The target was transcription elongation factor 1 homolog, from Ecdysozoa.

Target sequence: MGRRKSKRKGAPRKKNIQPLPILFDCPFCNHKQSCEAKLDKAKKIGRITCTVCQEFFQTHINYLTEAIDVFNDWIDACEEEN

Starting nanobody, numbered sequentially along its chain: QVQLVESGGGPVEAGGSLRLSCAASGRTSSIIAMAWFRQAPGKEREFLSVLWWDFGDTSIADSVKGRFTMSRDPAKITVYLQMNGLKPEDTAVYYCAAIRTGLGTSAEKPGAYDDWGQGTQVTVSS

A model of the two together, with the target as the first chain:
């Protein structure tokens, strides 16, 4: 057995292809589309991190929360600190 | 407030291994991430590894990748640093740190961390 199994079992057959990630411009370093939010709705936790400057924000979420909401909460938290 | 207590340090011969532990107590439900840093005499604290508690992902500094591994025991609210292939250059005080504030700077920088342990000495002899 010299070949490992394919990670995709051949070709995708599903209509349910993962959408492109929703990315945001970083408010700290101004890089475009460098921030991605991760949401775990089962644990009710959201985290957004800039892949360039590594600034981060983590907050509680609910089942209605979307990536844009985590980003906006990040911006609001930064403004409260100022 | 979170209290962090490191253990497992000590003398070790070059090429040897050590496993450091860091037990957290206090308001541990507020912990977002835990990390290991080290500081050799006359040098700045160096980031080694971070574990994001609720997401379970880790990252590790390139300088120790392949030799050091971070892990956790969630039941004990404890993180570990497994150190293999130790060199005299690894001699330092090793610190555990925690992030509790959801707004921070880079997790690779000491300034992101709200709580610090007292450190445990690792001394690697040639």
């Amino acid at each position: 057995m010299g070949r490992r199994k394919s990670k995709r079992k051949g070709a995708p057959r599903k209509k349910n292809i993962q959408p492109l990630p929703i990315l945001f411009d970083c408010p700290f370093c101004n890089h475009k589309q460098s921030c991605e939010a991760k949401l775990d709705k089962a644990k009710k936790i959201g985290r957004i991190t800039c892949t360039v400057c590594q600034e981060f924000f983590q907050t509680h979420i609910n089942y209605l929360t979307e990536a844009i909401d985590v980003f906006n909460d990040w911006i609001d938290a930064c403004e409260e600190e100022n | 407030q979170v209290q962090l207590v490191e253990s497992g340090g000590g003398p070790v011969e070059a090429g040897g291994s050590l496993r450091l532990s860091c037990a957290a107590s206090g308001r541990t439900s507020s912990i977002i991430a835990m990390a290991w840093f080290r500081q050799a005499p006359g040098k700045e604290r160096e980031f080694l590894s971070v574990l994001w508690w609720d997401f379970g992902d880790t990252s590790i500094a390139d300088s120790v990748k392949g030799r050091f591994t971070m892990s956790r025991d969630p039941a004990k609210i404890t993180v570990y640093l497994q150190m293999n292939g130790l060199k005299p250059e690894d001699t330092a005080v090793y610190y555990c740190a925690a992030i509790r504030t959801g707004l921070g700077t880079s997790a690779e920088k000491p300034g992101a961390y709200d709580d610090w342990g007292q450190g445990t000495q690792v001394t690697v002899s040639s």

All structures and binding outcomes here were computed, not measured.

The first round tried W52I in the binder's CDR2 loop, where Trp52 rested against the target's Arg47 and Phe56. For binding to the target, W52I was predicted to be detrimental, and the starting design remained the parent. The variant could not be placed reliably on the target. A tryptophan ring offers a broad face to arginine and aromatic side chains, which the smaller, branched isoleucine probably could not match.

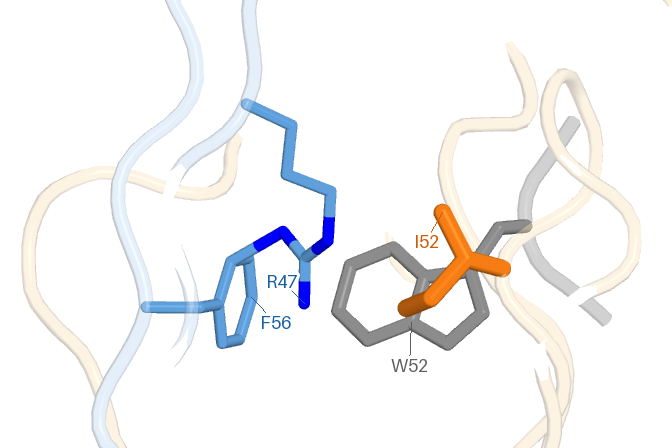
W52I, with the old side chain in gray, the new one in orange, and target residues Arg47 and Phe56 in blue. The close-ups each come from a single predicted structure, whose polar contacts are dashed; the discussion ignores those that don't recur across predictions.

Next came S59W, at a CDR2 serine that had no consistent contact with the target. With this substitution, the binder's predicted affinity rose sharply, and the variant became the parent. Trp59 lay against the target's Thr51 and Gln54, apparently spanning a gap that serine could not.

The binder's CDR3 loop also changed its grip. Ser106 gained hydrogen bonds to target Cys53 and Glu55 while leaving Gln54, and Ala107 paired its backbone with that of Gln54. Binder Gly104 lost its backbone bond to target Phe56. The benefit may have come from both the new ring and this rearrangement.

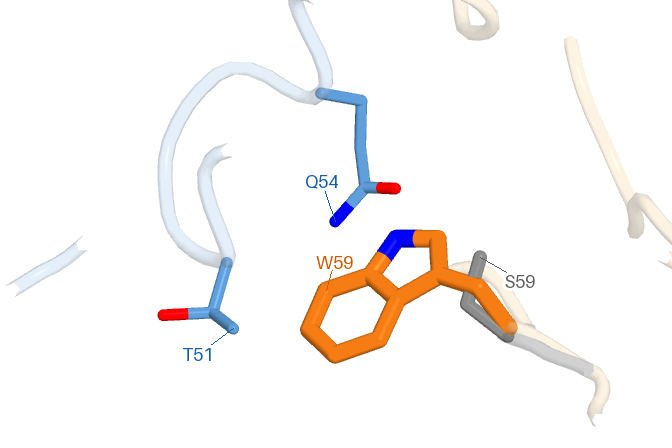
S59W beside target Thr51 and Gln54, with the old binder laid onto the new pose.

Round three made E108A in CDR3, shortening a glutamate that touched the target's Gln54. Modelled engagement of the target persisted essentially unchanged, and the parent was kept. Alanine still reached Gln54, suggesting that this contact needed neither the length nor the charge of glutamate.

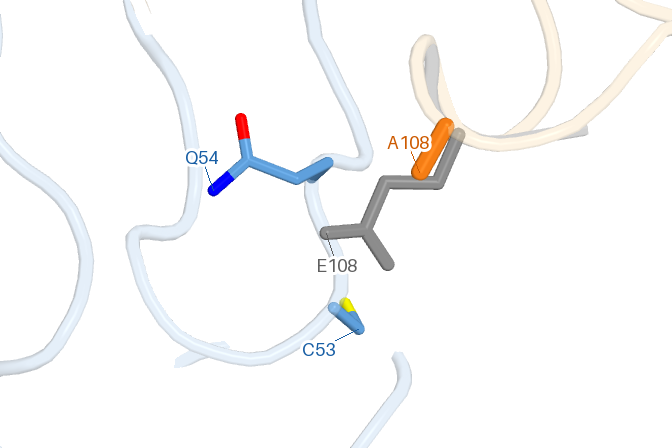
E108A with target Cys53 and Gln54.

In round four, L103F replaced a CDR3 leucine nestled between the target's strand residue Phe57 and helix residues Ala77 and Glu81. In the computational screen, L103F was predicted to leave binding about the same, and it was not adopted. Phenylalanine kept those neighbors and added target Trp74 and Cys78, while binder Ser106 settled against target Glu55. Leucine may already have supplied most of the useful hydrophobic contact here.

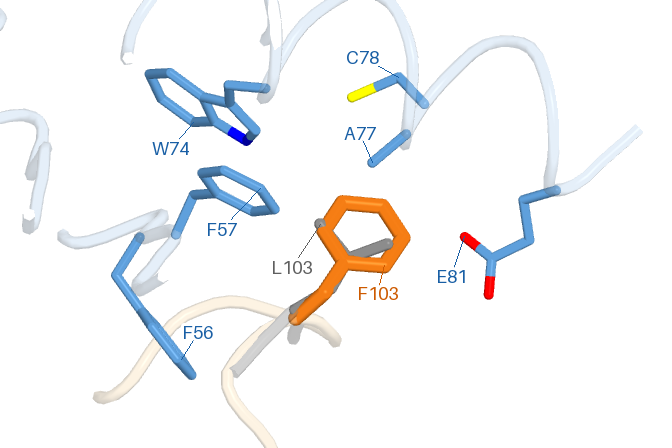
L103F among target Phe56, Phe57, Trp74, Ala77, Cys78 and Glu81.

Round five reversed a charge with E108K, again at the glutamate beside target Gln54. For predicted binding, the substitution was roughly neutral, so the parent stayed. Lys108 touched target Cys53 and Gln54 and hydrogen-bonded to the backbone of Val52. Binder Trp52, Trp59 and Ser106 picked up contacts too. The added contacts did not explain the flat result, though exposed hydrogen bonds often gain little over bonds to water.

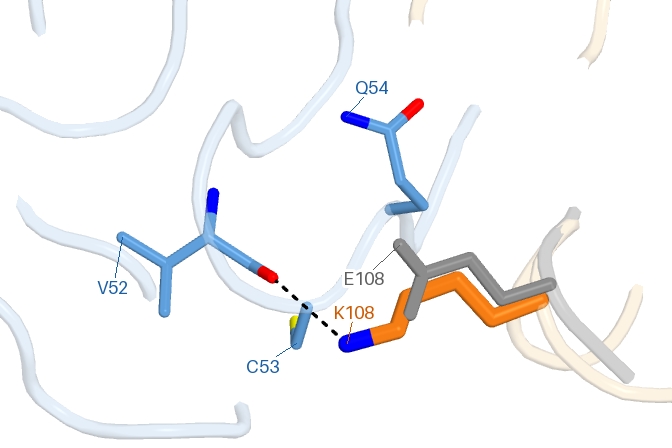
E108K with target Val52, Cys53 and Gln54.

Round six tested D57Q, at a CDR2 aspartate that formed salt bridges with the target's Lys38 and Arg47. When the binder carried D57Q, its computed affinity fell steeply, and the substitution was dropped. Glutamine still touched Lys38 and hydrogen-bonded to Arg47, but a neutral amide cannot form a salt bridge. Nearby, binder Phe55 traded target Gly46 for Asp40. The likeliest cause of the loss was removing a negative charge from between positive side chains.

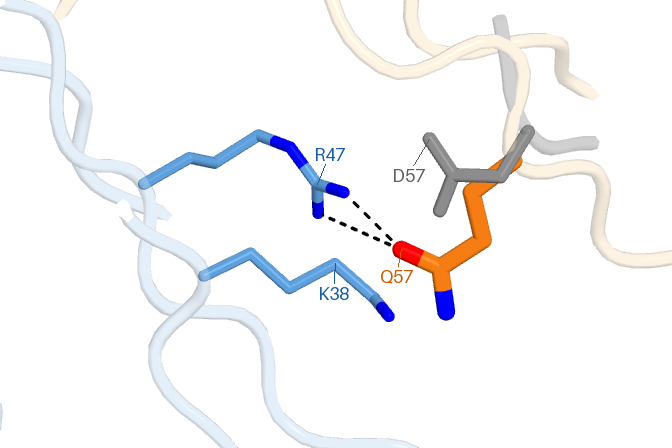
D57Q with target Lys38 and Arg47.

Round seven combined W52H+D57S+W59S, all in CDR2. In the parent, Trp52 met target Arg47 and Phe56, Asp57 paired with Lys38 and Arg47, and Trp59 covered Thr51 and Gln54. Predicted engagement of the target waned greatly, and the variant was set aside. No dependable complex emerged. Giving up the large rings and the acid plausibly stripped away much of the loop's hold, although the share of each substitution was unknown.

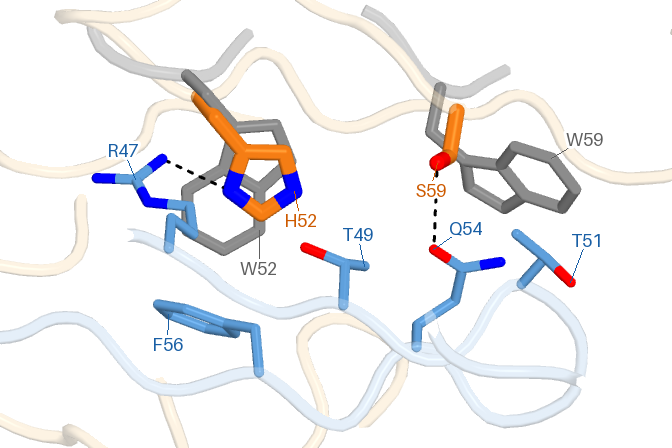
W52H and W59S with target Arg47, Thr49, Thr51, Gln54 and Phe56.

Round eight brought F55L+D57T+T101S. Binder Phe55 lay across target Lys38, Leu39, Ile45, Gly46 and Arg47, Asp57 held its salt bridges, and Thr101 in CDR3 only grazed target Phe56. The combination was predicted to weaken binding severely and went no further. Its position on the target was uncertain. Losing the Asp57 charge was a reasonable suspect, given D57Q, but this round did not isolate it.

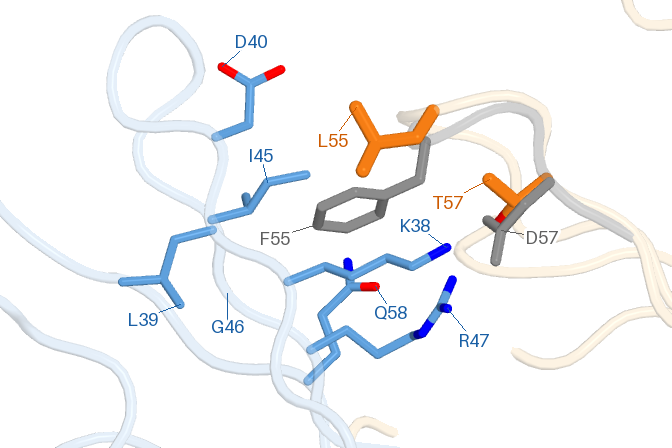
F55L and D57T, laid onto the parent's pose, with target Lys38, Leu39, Asp40, Ile45, Gly46, Arg47 and Gln58.

In round nine, T101V swapped a hydroxyl for a methyl group on the threonine at the edge of target Phe56. For binding, T101V was computed to be about neutral, leaving the parent in place. Valine made the same glancing contact, so this position probably sat too far out for its polarity to matter much.

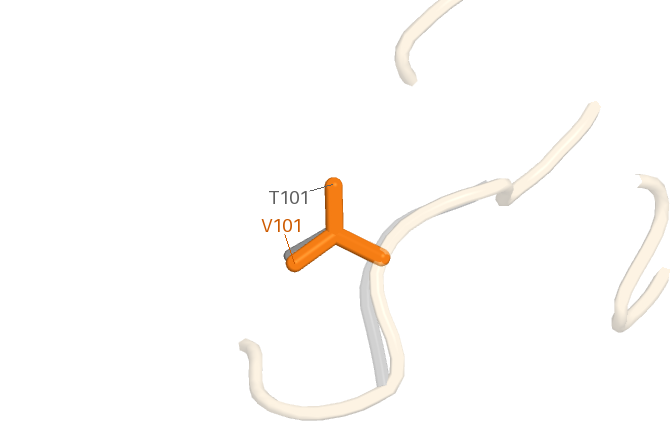
T101V, with no target residue near enough to be drawn.

Round ten tried D54S+G102A+S106K. Binder Asp54 touched target Ile45 and bonded through its backbone to Lys43, Gly102 paired backbones with target Gln58, and Ser106 hydrogen-bonded to target Cys53 and Glu55. With these substitutions, expected affinity dropped far below that of the parent, which was retained. The prediction gave no trustworthy arrangement to inspect. Larger residues at 102 and 106 might have crowded a stretch where the chains ran close together.

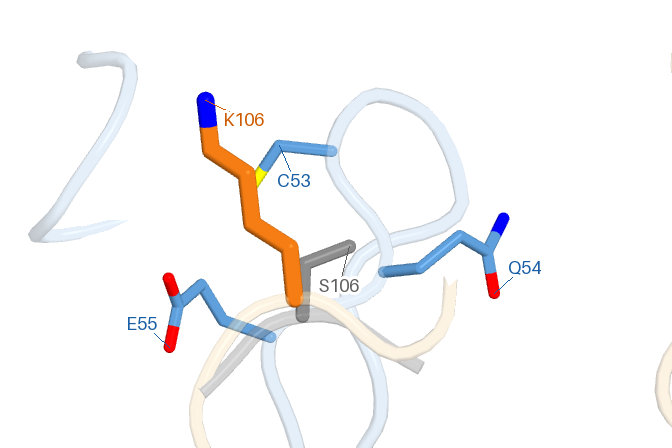
S106K with target Cys53, Gln54 and Glu55.

Round eleven made D54G+S106R+E108R, changing the aspartate by target Lys43 and Ile45, the serine by Cys53 and Glu55, and the glutamate by Gln54. Modelled engagement waned sharply, and none of these substitutions was kept. Gly54 preserved the backbone bond to target Lys43, Arg106 formed a salt bridge with Glu55, and Arg108 touched Cys53 and hydrogen-bonded to Gln54. However, binder Gly102 and Ala107 lost their backbone pairing with target Gln58 and Gln54. The long arginines may have gained their contacts at the expense of CDR3's close fit, though D54G could also have contributed.

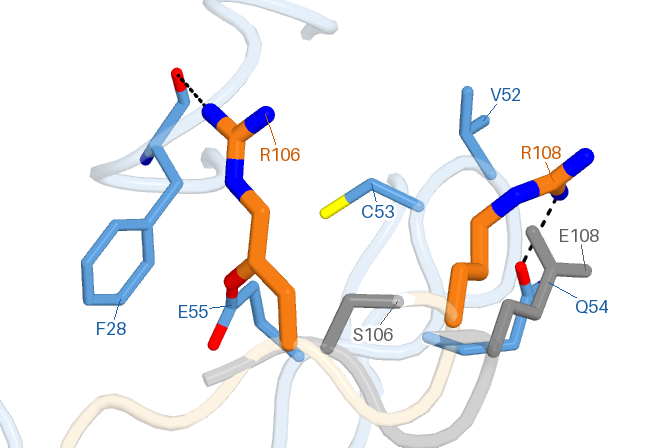
S106R and E108R with target Phe28, Val52, Cys53, Gln54 and Glu55.

Round twelve introduced T105D, at a CDR3 threonine that lightly brushed target Gln54, Glu55 and Phe56. In the screen, T105D was predicted to strengthen binding, and it joined S59W in the new parent. Asp105 only skimmed Glu55 and Phe56, while binder Ser106 gained packing against Glu55. That packing had also appeared in neutral variants, so the contacts did not explain the gain. An effect on loop shape was one possibility.

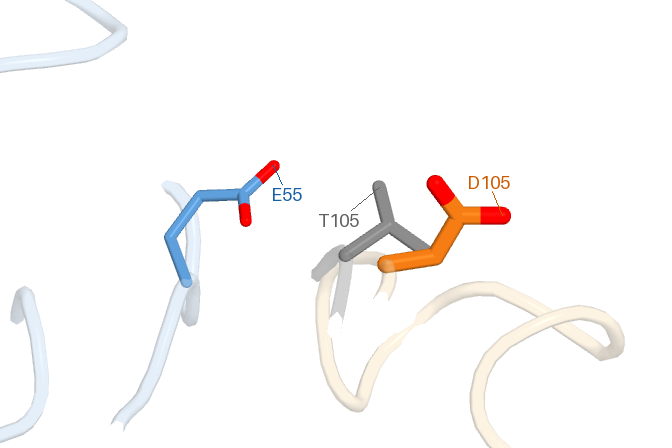
T105D with target Glu55.

Round thirteen tested L103V, at the leucine then touching target Phe57 and Ala77. For binding to the target, L103V was predicted to be detrimental, and leucine stayed. Valine kept Phe57 but no longer reached Ala77 on the helix. Together with the tolerated phenylalanine, this suggested that the side chain had to span strand and helix, with little reward for further bulk.

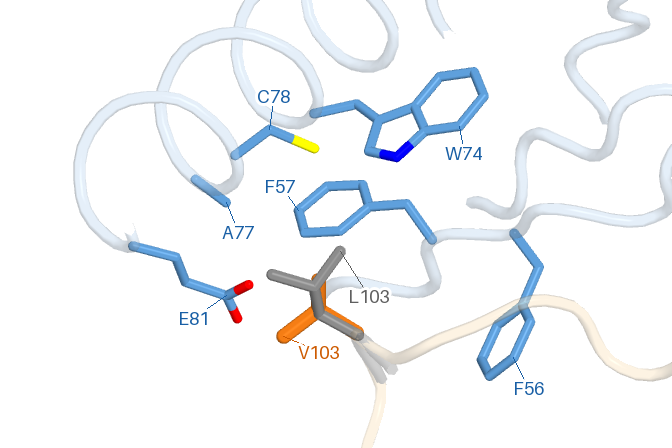
L103V among target Phe56, Phe57, Trp74, Ala77, Cys78 and Glu81.

Round fourteen combined F55L+T101K+E108A. Binder Phe55 covered the target patch around Lys38, Ile45 and Arg47, Thr101 grazed Phe56, and Glu108 leaned on Gln54. With this set, predicted affinity rose, and the variant became the parent. Leu55 touched only Lys38, while Lys101 and Ala108 kept their predecessors' contacts. Binder Asp54 now lay against target Arg47 and formed a salt bridge with it.

The smaller leucine may have made room for that pairing, but no variant isolated the cause. E108A alone had been neutral on an earlier parent, and F55L had fared poorly with different partners in round eight.

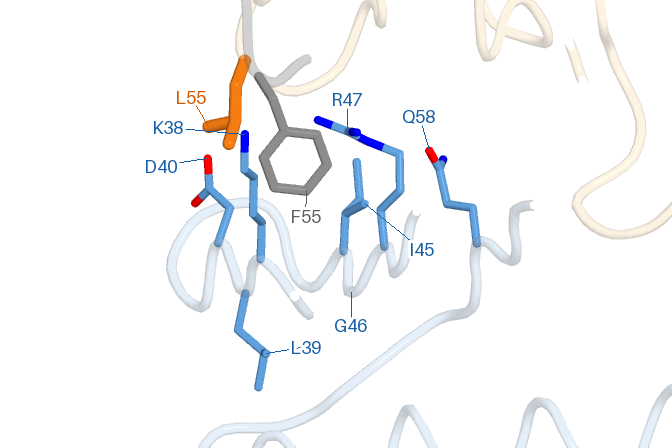
F55L with target Lys38, Leu39, Asp40, Ile45, Gly46, Arg47 and Gln58.

Round fifteen tried D54Q+W59Y+S106Y. Binder Asp54 contacted target Lys43, Ile45 and Arg47, Trp59 rested on Gln54, and Ser106 bonded to the backbone of Cys53 and Gln54 while touching Glu55. Computed engagement of the target fell off heavily, and the parent stood. The variant had no well-defined placement. The lost charge at 54, the smaller ring at 59 and the bulk at 106 were all plausible causes.

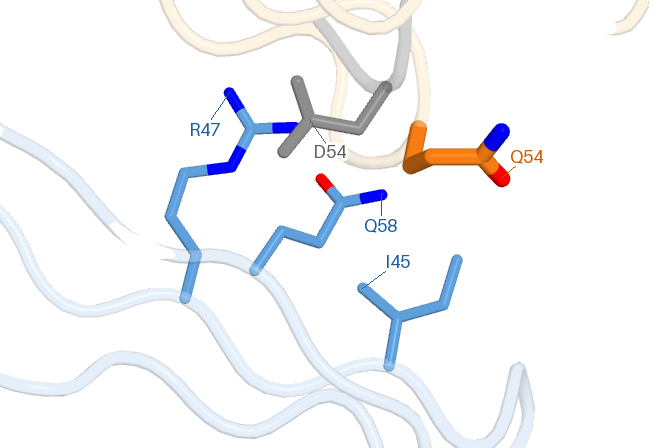
D54Q with target Ile45, Arg47 and Gln58.

Round sixteen moved to CDR1 with I32Y, where the isoleucine sat against target Gln58. The substitution was predicted to weaken binding greatly and was discarded. Without a reliable complex, the new contacts were unknown, but a long, rigid tyrosine may not have fitted the space that isoleucine occupied.

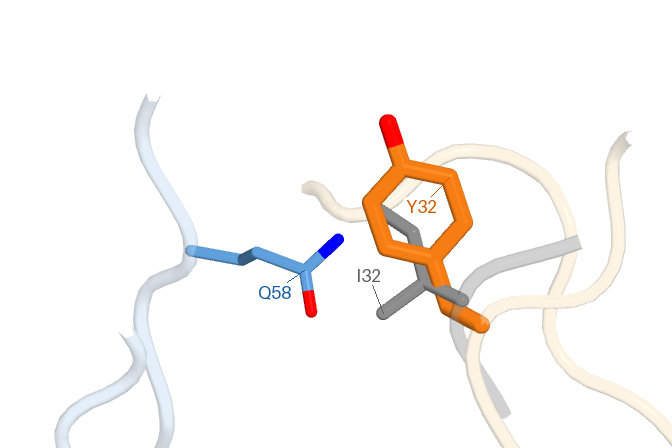
I32Y with target Gln58.

Round seventeen made I32T+D54Y+D57N, replacing the isoleucine on target Gln58 and the aspartates that shared Arg47, with Asp57 also reaching Lys38. For predicted binding, the combination was strongly detrimental, and the parent was unchanged. It too lacked a credible bound arrangement. Removing the acids likely left the target's basic patch without partners, although the smaller, polar threonine could have added to the loss.

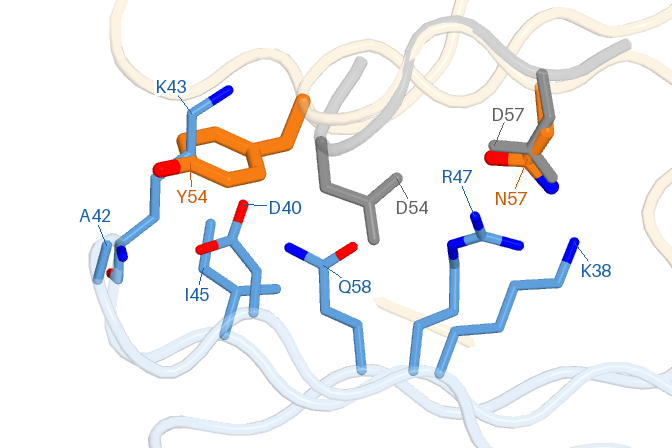
D54Y and D57N, laid onto the parent's pose, with target Lys38, Asp40, Ala42, Lys43, Ile45, Arg47 and Gln58.

The best design overall came from round fourteen and carried F55L+S59W+T101K+T105D+E108A. It was predicted to bind far better than the starting nanobody, with a confidently modelled interface.

Final sequence: QVQLVESGGGPVEAGGSLRLSCAASGRTSSIIAMAWFRQAPGKEREFLSVLWWDLGDTWIADSVKGRFTMSRDPAKITVYLQMNGLKPEDTAVYYCAAIRKGLGDSAAKPGAYDDWGQGTQVTVSS

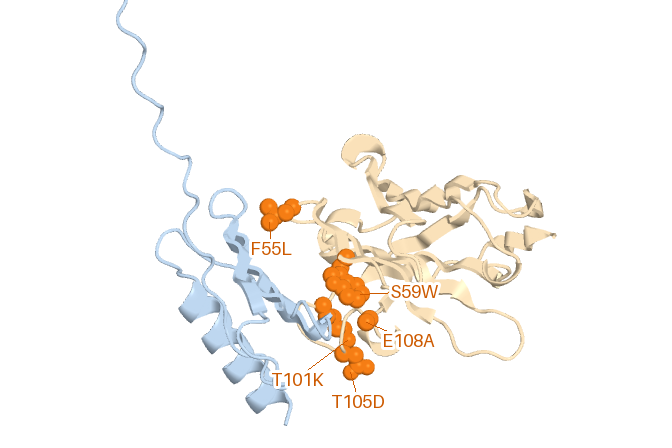
The final complex, with the target in pale blue, the binder in pale orange, and side chains that differ from the start as orange spheres.

For this target, the predictions favored a CDR2 that combined acids with large aromatic rings. Binder Asp57 paired with target Lys38 and Arg47, and every variant that replaced it fared much worse. Asp54 also reached Arg47, though it was never changed alone. Tryptophan suited position 52, against target Arg47 and Phe56, and position 59, against Gln54.

In CDR3, they favored close backbone pairing of binder Gly102 and Ala107 with target Gln58 and Gln54, a small hydrogen-bonding serine at 106, and a hydrophobic residue at 103 long enough to reach both Phe57 and Ala77 on the target. Aspartate was preferred to threonine at 105 for unclear reasons. Positions 101 and 108 tolerated varied side chains, and 55 accepted leucine in the final combination.

The predictions argued against neutralizing binder Asp57, shrinking Trp52 or Leu103, and putting tyrosine at 32. Bulky residues at 106 also looked risky, although they were only tested alongside other substitutions.